The target was a flagellar protein from Bacillaceae.

Target sequence: MENGIEKLKHLPLSLYRPIQKKQNDTSFQTLFQEKLTISKHARARLDERNIVISDEKWNLMEDRLSEAKQKGIQDALFLSNEGAFIISVKNSTLITAMNRKEAASQIFTNINGTILLD

Starting binder sequence: PPKFTPAQLRTIRWHRGEYIVILRNWRRAIANGESDQSVRENRQSAKDVLRWYRKVIRSFIALQ

Folding the sequences together gives this model.
Amino acid sequence: MENGIEKLKHLPLSLYRPIQKKQNDTSFQTLFQEKLTISKHARARLDERNIVISDEKWNLMEDRLSEAKQKGIQDALFLSNEGAFIISVKNSTLITAMNRKEAASQIFTNINGTILLD
Amino acid sequence: PPKFTPAQLRTIRWHRGEYIVILRNWRRAIANGESDQSVRENRQSAKDVLRWYRKVIRSFIALQ
Repeated sequence: MENGIEKLKHLPLSLYRPIQKKQNDTSFQTLFQEKLTISKHARARLDERNIVISDEKWNLMEDRLSEAKQKGIQDALFLSNEGAFIISVKNSTLITAMNRKEAASQIFTNINGTILLD
Repeated sequence: PPKFTPAQLRTIRWHRGEYIVILRNWRRAIANGESDQSVRENRQSAKDVLRWYRKVIRSFIALQ
């Protein structure tokens, strides 16, 4: 049951698991896909905020990161039902994350791209 | 002194809080003798969050 209910804790391993890169064709995927680096701070904030991102959505985030980088976006806001993510596209790094309630009270500046994930 | 709207103030306080937490994590990593990699990761995170916090403040000041 690859997508079974494994919401046993607040930090889903799927968020931090590199998804194993679909090992059958990994060399092609590695050539064209940007990996999103999660800082220790961002991991801790995901835990505290109970932000759960499926492997499928994580893959979408990495696909969108690759597209954003090709378009010259430097800093982006990624939005999903689960949360808002401030991402350095230049460094392929998740800077910080917040849940939607926190995001609703924020003003986002200094981004030159907004990516909706759902 | 700059006047910030309530929404701007909430944003500033949220990012300041993030920076304060990551500074504490960095100091804790050093005090606990965590690996060099862990200390570097915490330091890099602090640099990233501080850079963002400063950009937010500067952008709000520019709107004055």

Nothing was measured at the bench: all structures and effects on binding were predicted by a model.

The first mutant swapped F to V at position 60 of the starting design, our initial reference. This F, in the binder's second helix, packed against target I107 and T109. The swap was predicted to be a large loss for binding. The mutant could not be placed reliably on the target, so its contacts were unknown. Perhaps the short V could not cover the surface that the aromatic ring had buried.

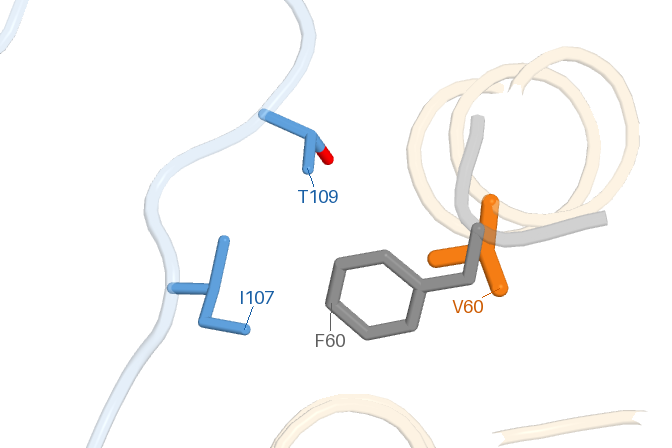
F to V at position 60 beside target I107 and T109, with the old side chain gray, the new one orange and target residues blue. Dashes in these pictures mark polar contacts in a single prediction; some don't hold up in repeat predictions, and the text doesn't count them.

Next came N to D at position 25, in the first helix, and S to D at position 38, in the second. N25 had no consistent partner, while S38 hydrogen-bonded to target K40. The pair greatly strengthened predicted binding and became the reference. D25 formed a salt bridge with target R45, which binder E18 gave up, and D38 both packed against target K40 and paired with its charge. Placing acids opposite basic residues probably helped, although neither swap was tested alone.

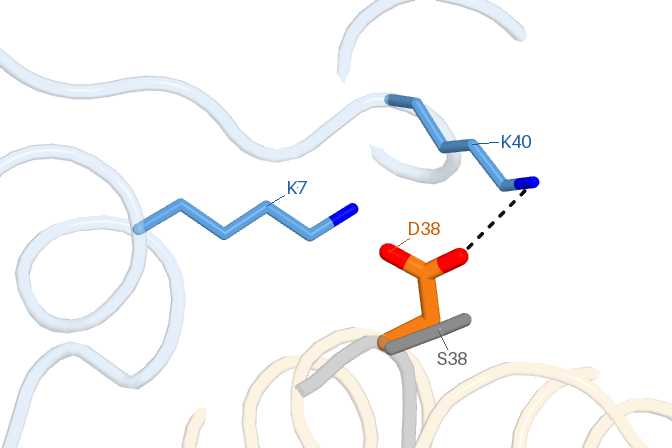
S to D at position 38 near target K7 and K40, with the old binder laid onto the new pose.

The following mutant changed W to F at position 14, where the first helix rested on target T96, A97, M98 and Q106. Our calculations indicated that this disfavored complex formation, and the reference stayed. F14 reached only M98 and Q106 of those four. Despite new polar contacts elsewhere, the smaller ring seemed a poorer fit for a patch that W could span.

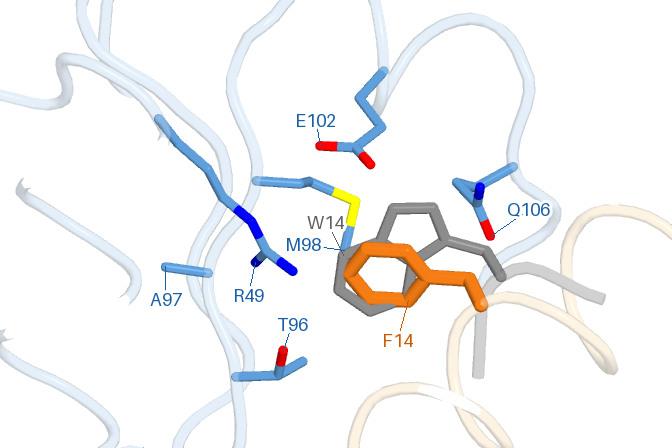
W to F at position 14 among target R49, T96, A97, M98, E102 and Q106.

Two swaps in the second helix followed, D to E at position 38 and V to T at position 56. D38 packed and formed a salt bridge with target K40, while V56 only grazed target T109 and N110. In the model, the pair seemed to hurt binding badly, and it was dropped. E38 kept the salt bridge but lost the packing, and T56 remained marginal. The longer acid may have fitted poorly, or the polar T may have suited the helix less well, but these modest contact changes hardly explained so large a loss.

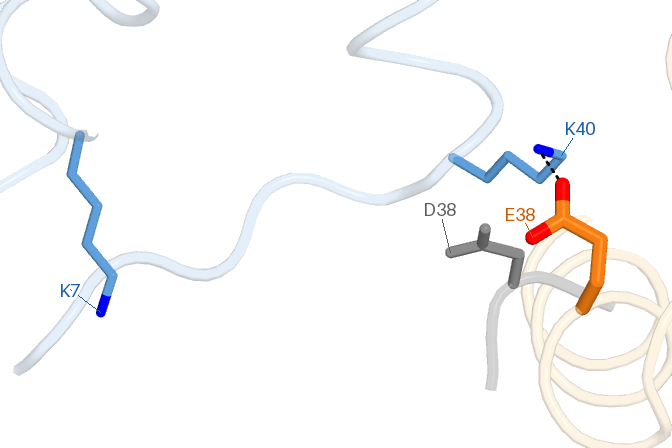
D to E at position 38 near target K7 and K40.

Another mutant combined Q to E at position 8, R to Y at position 51 and W to I at position 52. Q8 brushed target I107, R51 had no regular partner, and W52 lay against target D75, I86, I95, N110 and I111. The computed interface was likely better than that of the reference, so all three swaps were carried forward. The binder shifted on the target. Y51 packed against and hydrogen-bonded to target D75, while I52 kept target I86 and I95 and made a backbone hydrogen bond with N110. E8 stayed peripheral, and binder H15 gained a hydrogen bond to target N110. A smaller residue at 52 may have let the helices settle differently, with Y51 taking over at target D75, though no single swap could claim the credit.

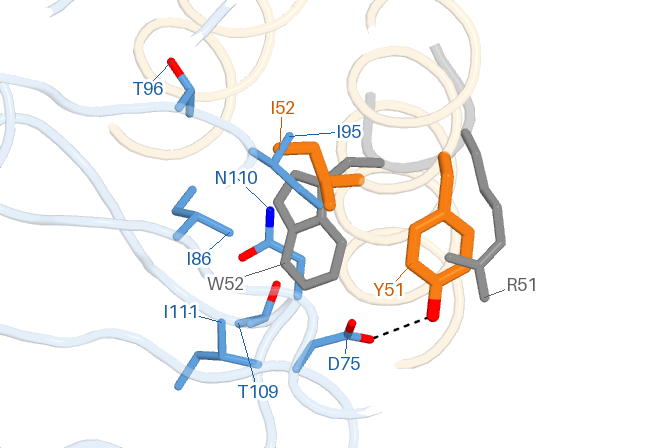
W to I at position 52 and R to Y at position 51, with target D75, I86, I95, T96, T109, N110 and I111.

H to L at position 15 then altered the first-helix residue that hydrogen-bonded to target N110. This mutant was predicted to bind much worse and was set aside. L15 packed against target F108 instead, and binder E41 and N42 lost their packing on target K40. The L side chain cannot hydrogen-bond, and its nonpolar contact apparently did not replace what H had supplied.

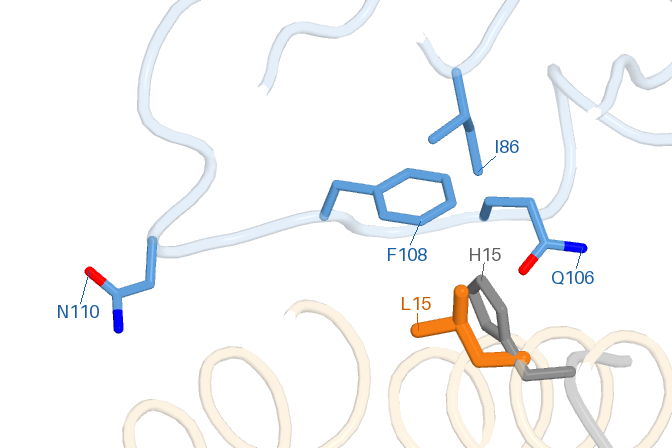
H to L at position 15 near target I86, Q106, F108 and N110.

Near the beginning of the first helix came A to V at position 7, where A packed against target I107. The swap was a predicted loss for binding and was not kept. V7 touched both target Q106 and I107, but binder H15 lost its bond to target N110, and binder S59 stopped packing on target T109. The extra bulk may have nudged the binder off this loop, a reminder that a local contact can cost others farther away.

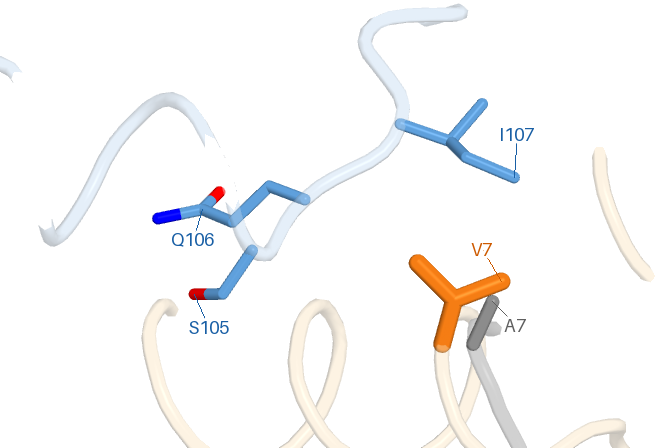
A to V at position 7 beside target S105, Q106 and I107.

The next mutant carried P to M at position 1, H to F at position 15 and L to Q at position 63. P1 had no lasting target contact, H15 bonded to target N110, and L63 skimmed target T109. Together the swaps sharply weakened modelled binding, leaving the reference in place. M1 and Q63 were as uninvolved as their predecessors. F15, like L before it, traded target N110 for F108, and packing on target K40 again slipped. That resemblance made position 15 the likeliest culprit, without clearing the other two.

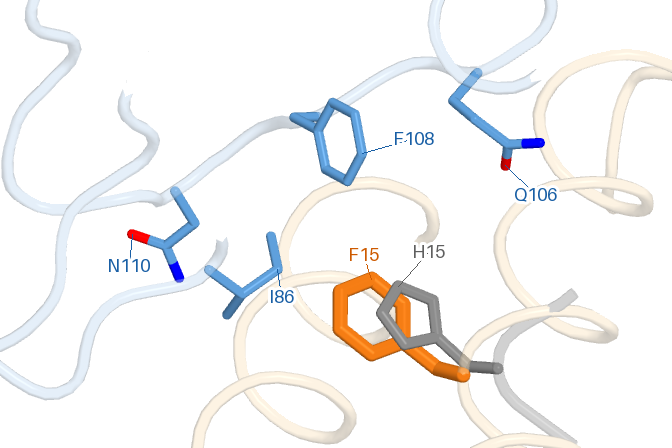
H to F at position 15 near target I86, Q106, F108 and N110.

In the middle of the second helix, a mutant swapped S to V at position 45. S45 hydrogen-bonded to the backbone of target K40 and H41 and packed against H41. The calculations indicated that this strongly disfavored the complex, so S was retained. V45 made only glancing contact with target S39, H41 and I95, and the bonds from binder H15 to target N110 and binder D25 to target R45 disappeared. A small hydroxyl can tuck against a backbone and bond to it, which the branched, nonpolar V presumably could not imitate.

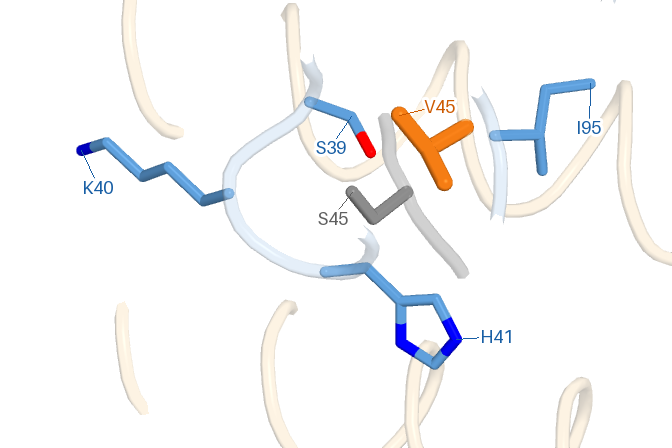
S to V at position 45 among target S39, K40, H41 and I95.

Three swaps then arrived together: A to I at position 7, T to Y at position 11 and S to Y at position 59. A7 packed on target I107, T11 bonded to that residue's backbone, and S59 packed against and bonded to target T109. The combination appeared to hurt predicted binding severely and was discarded. The model found no dependable arrangement for the complex. Enlarging three small residues along one target loop may have crowded it, but the blame could not be divided.

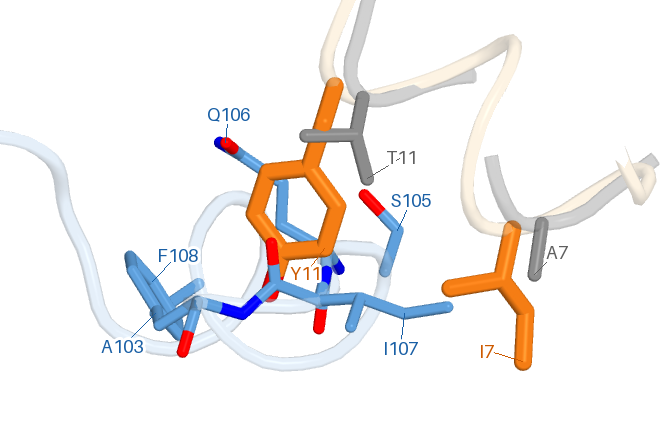
T to Y at position 11 and A to I at position 7 near target A103, S105, Q106, I107 and F108, with the mutant laid onto the earlier design's pose.

The second helix next received E to A at position 41, I to E at position 52 and K to T at position 55. E41 packed on target K40. I52 rested on target I86 and I95 and made a backbone bond with N110, while K55 paired with target D75 and packed on N110. The modelled interface was likely far worse than that of the reference, which stood. A41 scarcely reached the target. E52 still contacted target I95 and N110, but left I86 and sat close to the like charge of D75. T55 kept its packing without the salt bridge. Adding an acid near target D75 while removing its positive partner offered a plausible explanation.

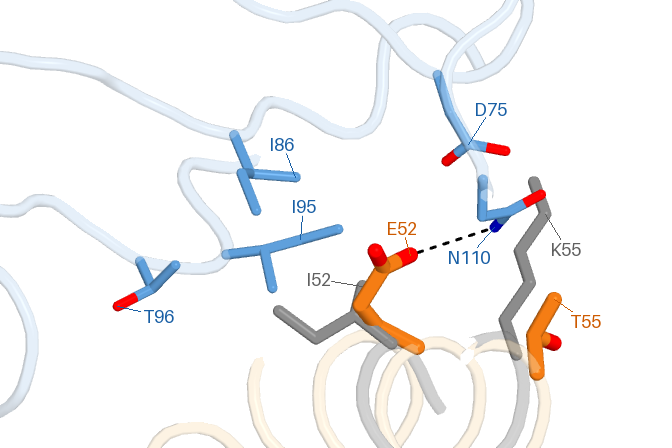
I to E at position 52 and K to T at position 55, with target D75, I86, I95, T96 and N110.

Then came N to W at position 42, a second-helix residue that packed against target K40. This mutant was expected to bind better and became the reference. W42 packed on the same residue, while binder D38 gained packing and binder E41 a salt bridge there. The broad ring probably supported the long nonpolar stem of target K40, holding its charged tip near the two acids.

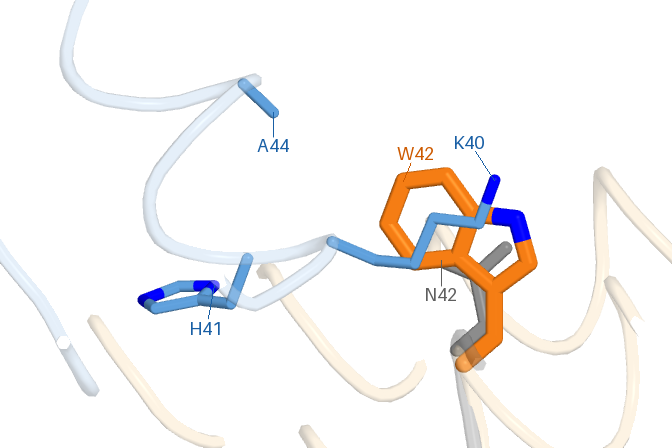
N to W at position 42 beside target K40, H41 and A44.

The mutant after that swapped E to M at position 8, where E only brushed target I107. It was predicted to be roughly binding-neutral, so E remained. M8 was equally peripheral, suggesting that this position was too far out for its charge to matter much.

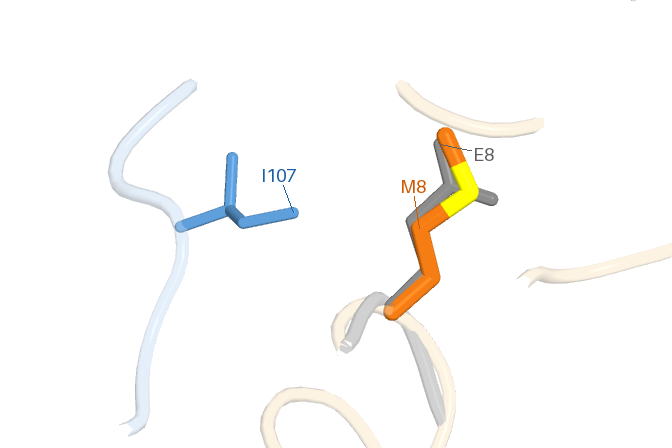
E to M at position 8 near target I107.

Another combination joined W to F at position 14, E to T at position 18 and S to D at position 59. W14 covered target T96, M98 and Q106. E18 packed on target H41, hydrogen-bonded to H41 and T96, and formed a salt bridge with R49. S59 packed and bonded with target T109. The swaps greatly weakened computed binding and were not adopted. F14 exchanged target T96 for E102, T18 kept only its packing on target H41, and D59 preserved both contacts with target T109. Binder Y51 also left target D75. Since F14 had already fared worse alone, it probably contributed, alongside the loss of the polar network at 18.

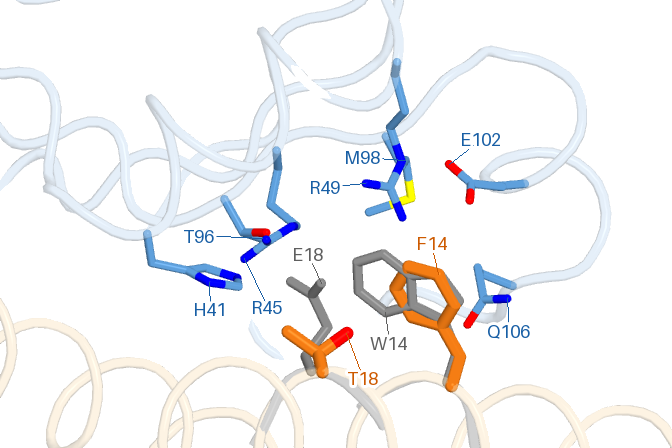
W to F at position 14 and E to T at position 18, with target H41, R45, R49, T96, M98, E102 and Q106.

Y to R at position 51 and I to W at position 52 restored two starting residues. Y51 had packed and bonded with target D75, and I52 had contacted target I86, I95 and N110. Our calculations indicated that the reversal disfavored complex formation, so Y and I stayed. R51 found no stable partner, despite having the opposite charge to target D75. W52 spread over target D75, I86, N110 and I111 but lost I95 and the backbone bond. With position 8 untouched, this supported Y51 and I52 as a useful pair.

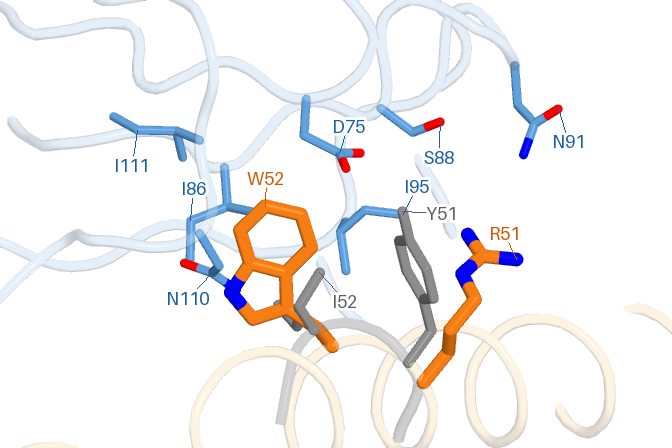
I to W at position 52 and Y to R at position 51, with target D75, I86, S88, N91, I95, N110 and I111.

A further mutant swapped H to R at position 15, where H still bonded to target N110. In the model it seemed to hurt binding, and the reference held. R15 bonded to target Q106 instead, while binder Y51 lost target D75 and binder W14 lost target T96. Polarity alone was apparently insufficient, since R, like L and F, failed to keep the link to target N110.

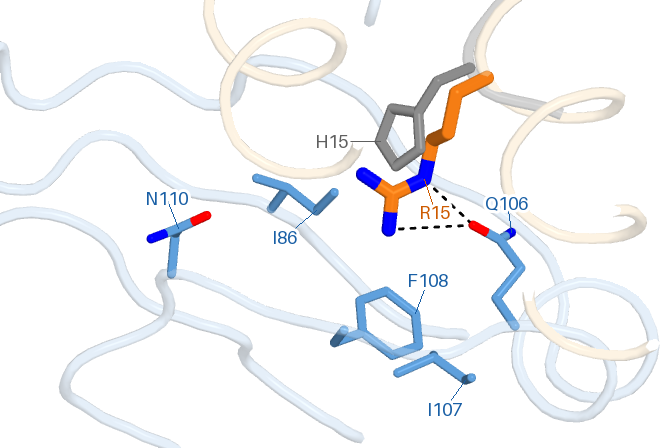
H to R at position 15 near target I86, Q106, I107, F108 and N110.

The best design overall was the mutant that introduced W42, which also carried E8, D25, D38, Y51 and I52. It was predicted to bind far better than the start, with a confidently modelled interface.

Final binder sequence: PPKFTPAELRTIRWHRGEYIVILRDWRRAIANGESDQDVREWRQSAKDVLYIYRKVIRSFIALQ

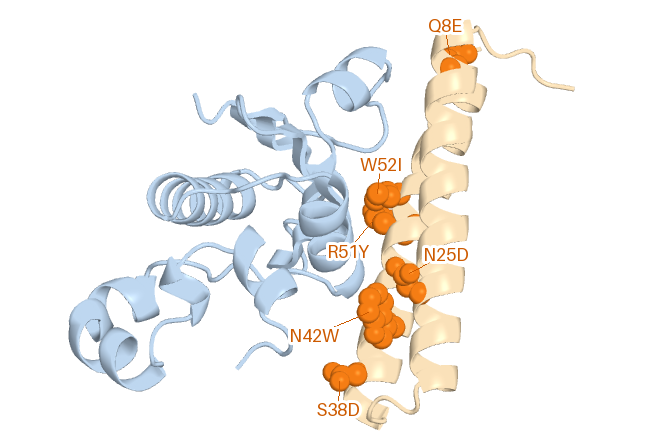
The whole final complex, with the target pale blue, the binder pale orange and side chains that differ from the start as orange spheres.

For this target, the predictions favored acids facing its basic patch: binder E18 opposite target R49, D25 opposite R45, and D38 and E41 around K40, with W42 packed alongside. They favored large aromatics at binder 14, over target T96 and M98, and at 60, over target I107 and T109. A compact nonpolar I at 52 suited target I86 and I95, together with Y51 and K55 addressing target D75. Well-placed hydrogen bonds also appeared important, especially from binder S45 to the target backbone at K40 and H41, and from binder H15 to target N110.

The predictions argued against shrinking binder W14 or F60, replacing S45 or H15 with nonpolar residues, lengthening H15 to R, or adding bulk at 7. On evidence from combined swaps only, they also favored keeping binder 11 and 59 small and keeping negative charge away from target D75.